Target, a carboxymuconolactone decarboxylase family protein from Micrococcales: MARIDMRKTHRLGMAAVLGLEGYSRTHLPKRLYELVKLRASHLNQCHYCINMHTTALSKDGETPERMAAVATGTLPHPLFDDRENAALILTDHLTRIDPATGISDDVWAQTARHFDETQLGNLVLGIATINVFNRVSIATRLEA

Starting binder, a 76-residue minibinder: NNNSPAGIYLTGMAQAVLEYFGLETEAEVDEWHRELVGEIEEAFGGDPRIERAVKAAARALRARMKEVLREIARQQ

Every structure and binding effect described here was predicted by computation, not measured.

## Variant 1

Once Met13→Phe/Glu35→Leu was made, the binder was predicted to grip more tightly, and it became the current lead. On helix 1, Phe13 kept methionine's contacts with target Leu18 and Gly19 and added Ala15, plausibly because a flat ring covers these small residues well. On helix 2, Leu35 lay against target Arg11 as glutamate had. The backbone of binder Tyr20 also gained a hydrogen bond to target Arg7.

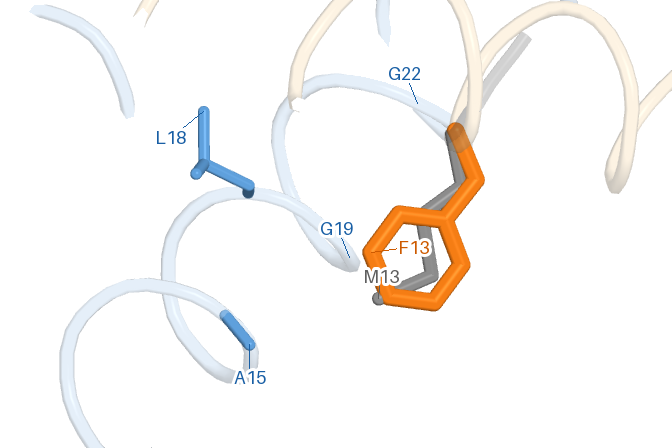
Met13→Phe beside target Ala15, Leu18, Gly19 and Gly22, with the old side chain gray, the new one orange and target residues blue. These views use one predicted model apiece and draw its polar contacts as dashes; the text counts only contacts that most of the models share.

## Variant 2

The Gly12→Ala/Asp47→Ser variant, modelled with the target, seemed a stronger binder and became the current lead. Gly12 had only grazed target Gly22, Arg25 and Thr26, whereas alanine settled against Gly22. Its methyl may fill a small gap while steadying helix 1. Binder loop position 47 made no lasting contact either way, though an indirect contribution remained possible.

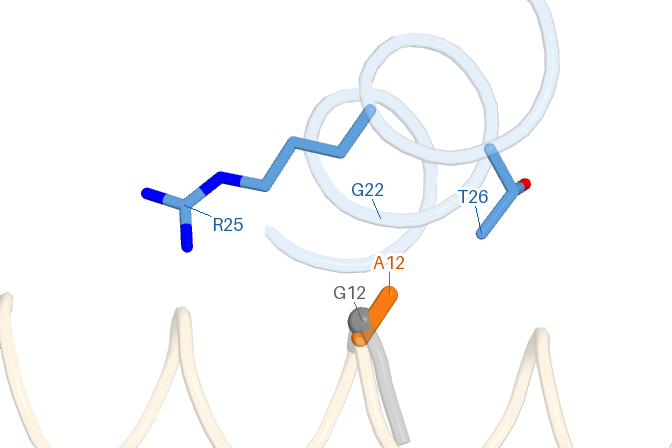
Gly12→Ala with target Gly22, Arg25 and Thr26.

## Variant 3

Phe13→Tyr/Glu39→Leu greatly weakened predicted binding. Tyr13 traded packing on target Ala15 for a hydrogen bond to its backbone. Glu39, on helix 2, had formed a salt bridge with target Arg11 and hydrogen bonds to the backbone of Arg11 and Leu12; leucine could only rest against them. Binder Trp32, Leu36 and Ile40 also lost contacts there, suggesting that the glutamate held this helix in place.

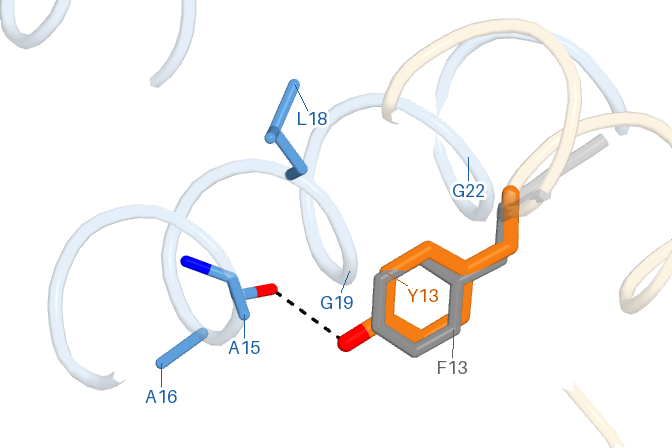
Phe13→Tyr with target Ala15, Leu18 and Gly19.

## Variant 4

Against the current lead, Gln15→Glu/Arg34→Glu likely tied on predicted binding and was not kept. Binder position 15 only brushed target Arg25 before and after, and position 34 made no steady contact. The added negative charge apparently found no partner.

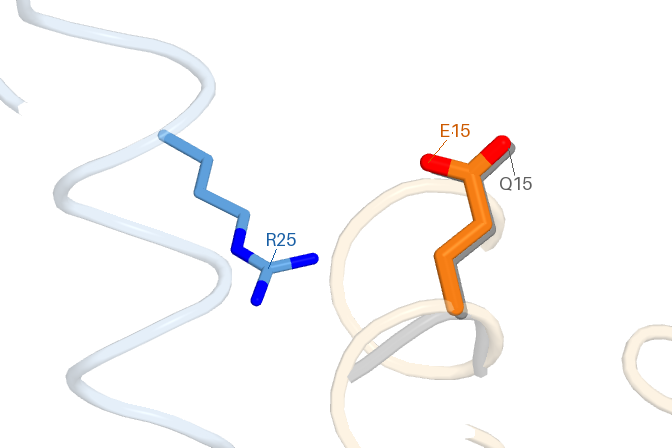
Gln15→Glu with target Arg25.

## Variant 5

With Phe21→Asp/Leu36→Asp, the binder was expected to hold far more loosely than the current lead. Phe21 had packed against target Arg7, Arg11 and Leu18, and Leu36 against target Arg11 and Leu12. Both aspartates scarcely reached the target, and binder Trp32 lost Arg11. Despite the nearby arginines, short charged side chains seemed poor replacements for nonpolar bulk.

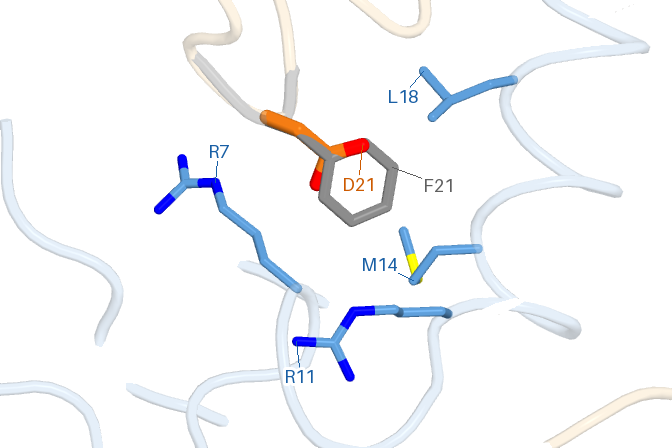
Phe21→Asp with target Arg7, Arg11, Met14 and Leu18.

## Variant 6

In the modelled complex, Ala12→Tyr/Leu35→Phe appeared to bind more weakly than the current lead. Tyr12 extended beyond target Gly22 to Arg25 and Thr26, while Phe35 stayed on target Arg11. The wider contact did not explain the loss, though either ring may have fitted awkwardly.

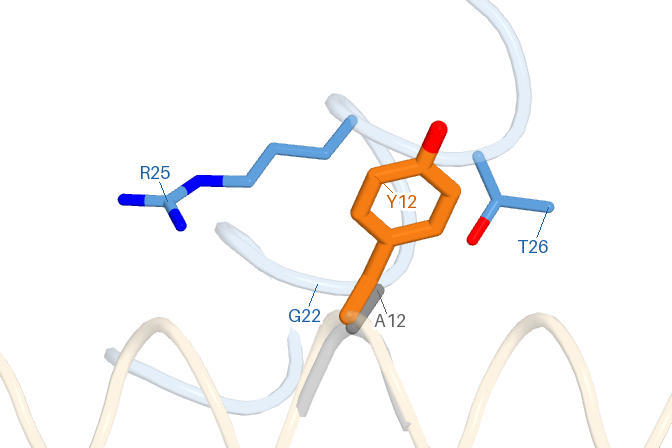
Ala12→Tyr with target Gly22, Arg25 and Thr26.

## Variant 7

Predicted binding fell with Gly7→Glu/Ala12→Lys. Binder position 7 remained clear of the target. Lys12 kept alanine's contact with target Gly22 and reached Arg25, where like charges may have repelled.

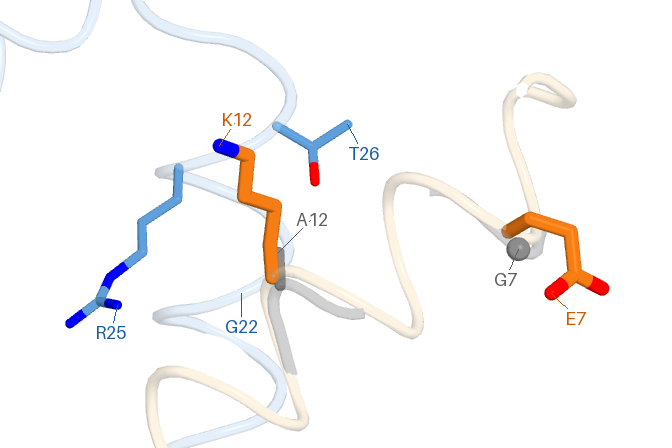
Gly7→Glu/Ala12→Lys with target Gly22, Arg25 and Thr26.

## Variant 8

Ala12→Asn/Leu36→Asp was predicted to lose heavily to the current lead. Asn12 added contact with target Arg25 and a hydrogen bond to Thr26, but Asp36 again gave up leucine's close fit against target Arg11 and Leu12. Both variants carrying Asp36 had fared very poorly, which implicated it without clearing Asn12.

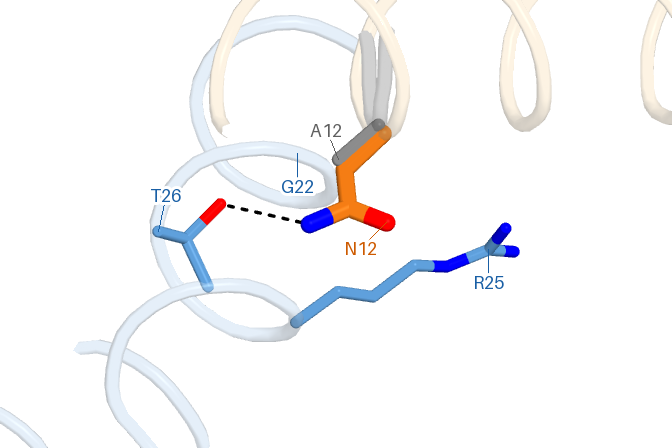
Ala12→Asn with target Gly22, Arg25 and Thr26.

## Variant 9

After Glu19→Lys/Tyr20→Leu, the predicted grip was far looser than the current lead's. Glu19 had formed a salt bridge with target Arg25, and Tyr20 had nestled among target Arg7, Met14, Leu18 and Phe133. The variant could not be placed reliably, so its contacts were unknown. Charge reversal and loss of the ring were both plausible causes.

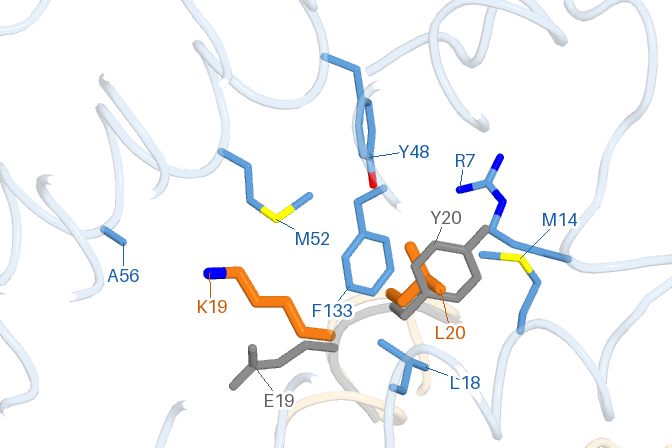
Glu19→Lys/Tyr20→Leu with target Arg7, Met14, Leu18 and Phe133.

## Variant 10

The Ala16→Trp/Trp32→Met variant looked a much weaker binder in the model, and its position on the target was also uncertain. Ala16 had sat against target Glu21, and Trp32 against target Arg11. Tryptophan may have been too large for the alanine's space, or methionine a poor substitute for a ring beside arginine.

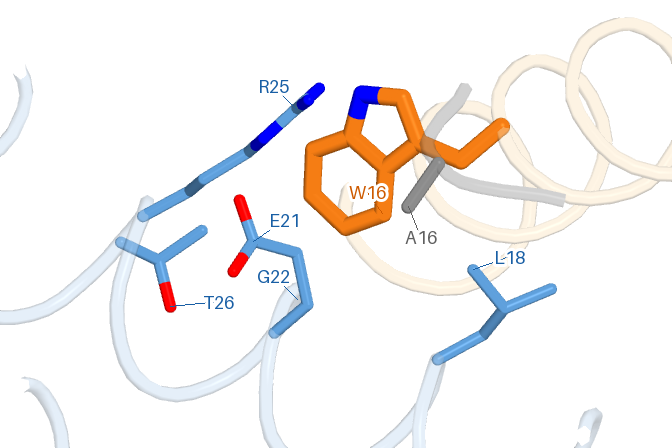
Ala16→Trp with target Leu18, Glu21, Gly22 and Arg25.

## Variant 11

Tyr20→Asp/Phe21→Trp lowered predicted binding. Asp20 formed a salt bridge with target Arg7 but gave up Met14 and Phe133. Trp21 kept phenylalanine's contacts, reached target Met14 and hydrogen-bonded to the Arg7 backbone. Binder Glu39 gained packing on target Leu12 but lost its salt bridge to Arg11. The new contacts apparently did not repay those surrendered.

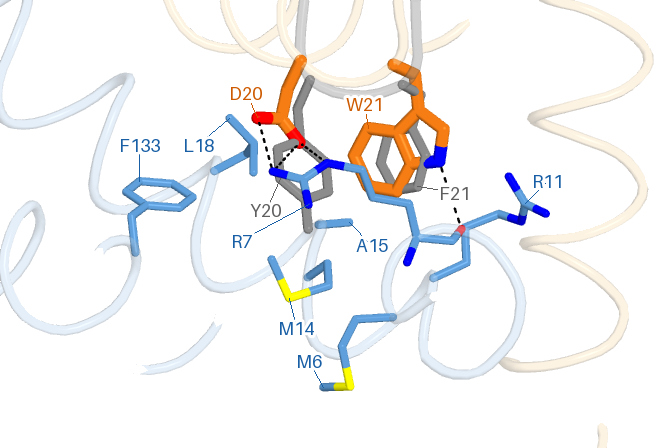
Tyr20→Asp/Phe21→Trp with target Arg7, Arg11, Met14, Leu18 and Phe133.

## Variant 12

Against the current lead, Glu39→Lys/Ile40→Phe lost by a wide margin on predicted binding. Phe40 touched target Leu12 as isoleucine had, but Lys39 lost all of glutamate's polar contacts, perhaps repelled by target Arg11. Binder Phe13 also came away from target Ala15, and binder Trp32 from Arg11.

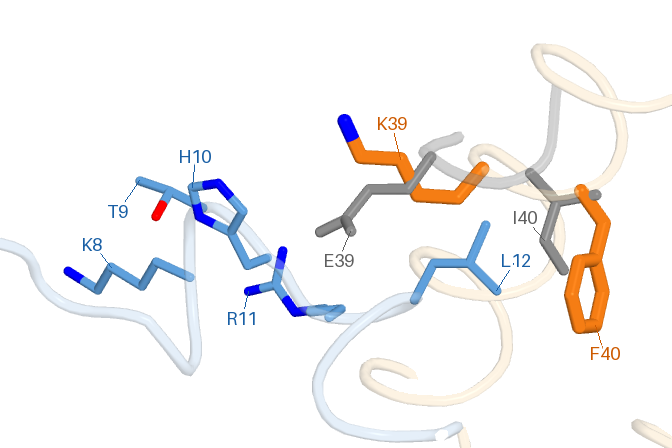
Glu39→Lys/Ile40→Phe with target Thr9, His10, Arg11 and Leu12.

## Variant 13

Once Leu35→Glu/Glu39→Phe was made, the binder was predicted to hold far less tightly than the current lead. Glu35 took over the salt bridge with target Arg11, while Phe39 lay against target Thr9 and Arg11 without the backbone hydrogen bonds. A nearby charge pair thus seemed unable to replace what Glu39 provided.

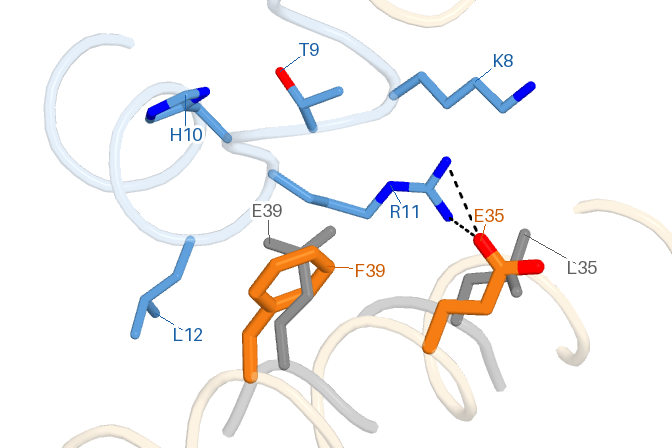
Leu35→Glu/Glu39→Phe with target Thr9, Arg11 and Leu12.

## Variant 14

Modelled with the target, Tyr20→Phe/Glu39→Gln seemed weaker than the current lead. Phe20 still packed on target Arg7, Met14 and Leu18, with its backbone hydrogen-bonded to Arg7, but touched Leu142 instead of Phe133. Gln39 hydrogen-bonded to the target backbone at Lys8, Thr9, Arg11 and Leu12, yet lacked the salt bridge, and binder Trp32 left Arg11. The missing charge or the missing hydroxyl could have been responsible.

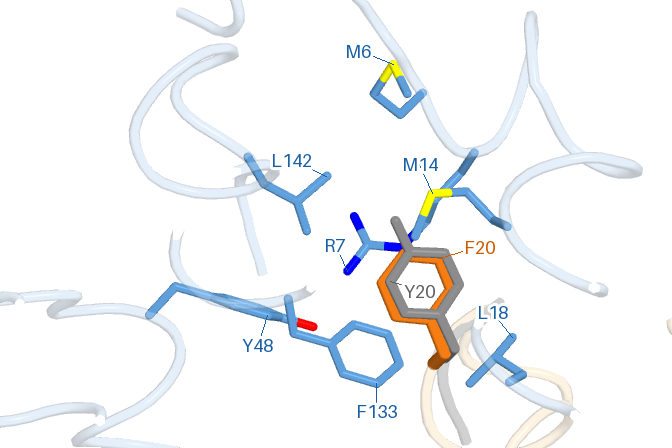
Tyr20→Phe with target Arg7, Met14, Leu18, Phe133 and Leu142.

## Variant 15

Predicted binding dropped sharply with Tyr9→Val/Glu39→Gln. On helix 1, Tyr9 had hydrogen-bonded to the backbone of target Gly19 and covered Gly22 and Tyr23; valine only skimmed the surface. Gln39 again made backbone hydrogen bonds without a salt bridge. Binder Ala16 and Trp32 lost target Glu21 and Arg11, respectively. The steeper fall than in the previous Gln39 variant suggested that Tyr9 mattered.

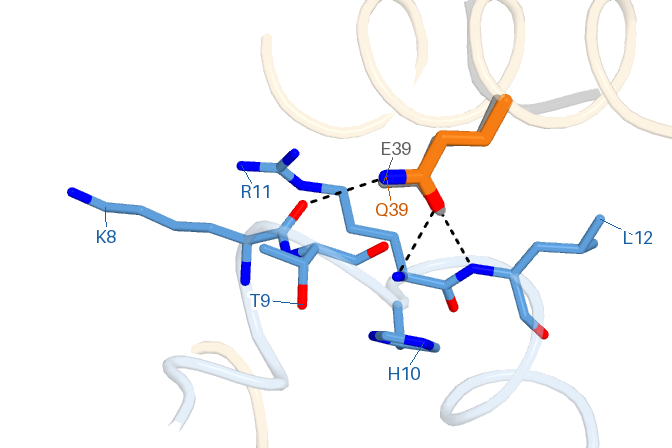
Glu39→Gln with target Thr9, His10, Arg11 and Leu12.

## Variant 16

Ala12→Ser/Phe44→Asn likely lost to the current lead on predicted binding. Ser12 stayed against target Gly22 and added a hydrogen bond to its backbone, while Asn44 lost phenylalanine's faint contact with target Leu12. Binder Glu39 gained contact with target His10. These changes offered no clear explanation, although serine is less helix-favoring than alanine and Phe44 may have supported the binder's fold.

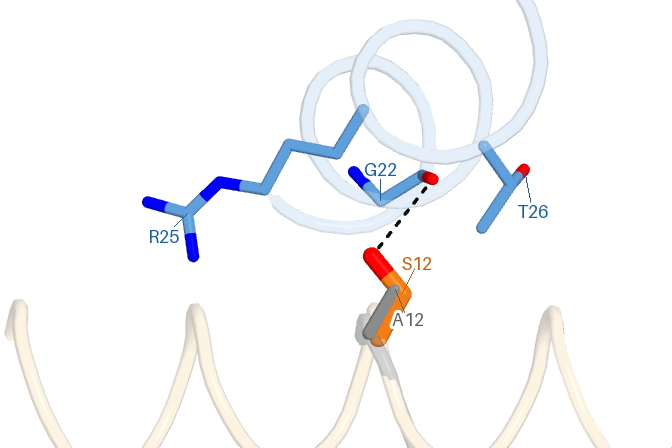
Ala12→Ser with target Gly22, Arg25 and Thr26.

## Variant 17

With Gln15→Glu/Leu35→Glu, the binder was expected to grip about as tightly as the current lead, which was retained. Glu15 again only brushed target Arg25, and Glu35 packed on target Arg11 as leucine had. Since Glu15 had appeared in an earlier tie, restoring Glu35 seemed to cost little, pointing to Phe13 as the likelier source of the first variant's gain.

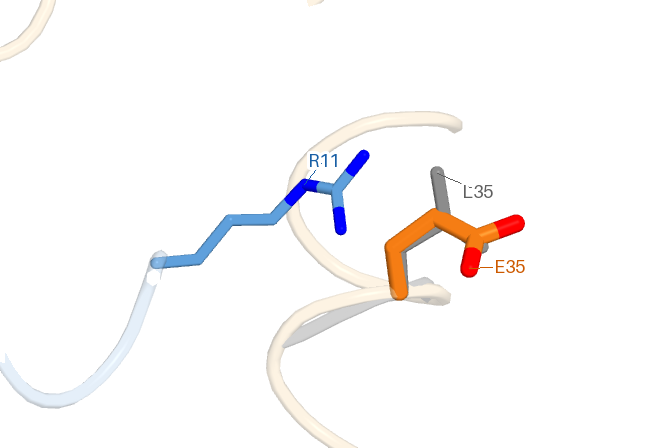
Leu35→Glu with target Arg11.

## The resulting design

The best design was variant 2, carrying Gly12→Ala/Met13→Phe/Glu35→Leu/Asp47→Ser. It was predicted to bind far better than the starting binder, with a confidently modelled interface.

Final sequence: NNNSPAGIYLTAFAQAVLEYFGLETEAEVDEWHRLLVGEIEEAFGGSPRIERAVKAAARALRARMKEVLREIARQQ

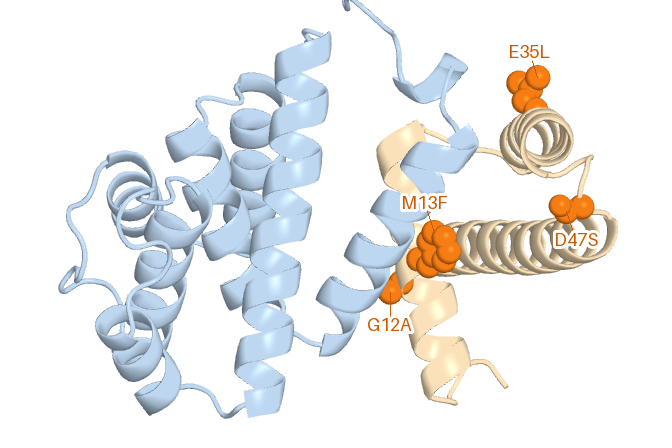
The whole final complex, with the target pale blue, the binder pale orange and side chains that differ from the start as orange spheres.

## What the target wants

Because substitutions came in pairs, preferences at single positions were inferred. On binder helix 1, the predictions favored aromatic side chains: Tyr9 over target Gly19, Gly22 and Tyr23; Phe13 over target Ala15, Leu18 and Gly19; and Tyr20 and Phe21 around target Arg7 and Leu18. They favored alanine at binder positions 12 and 16, and Glu19 opposite target Arg25. Every variant with a larger or more polar residue than alanine at position 12 fell behind, despite new contacts.

On helix 2, the best-supported preference was for Glu39, which both paired with target Arg11 and hydrogen-bonded to the target backbone. Every variant replacing it was predicted to be weaker, even with glutamine. Around it, the predictions favored nonpolar Trp32, Leu36 and Ile40 against target Arg11 and Leu12, while binder positions 15, 34 and 35 appeared to tolerate glutamate.

The predictions argued against aspartate in place of the packing residues at binder positions 20, 21 and 36, lysine facing the target's arginines, and trading close nonpolar packing for an extra hydrogen bond or salt bridge.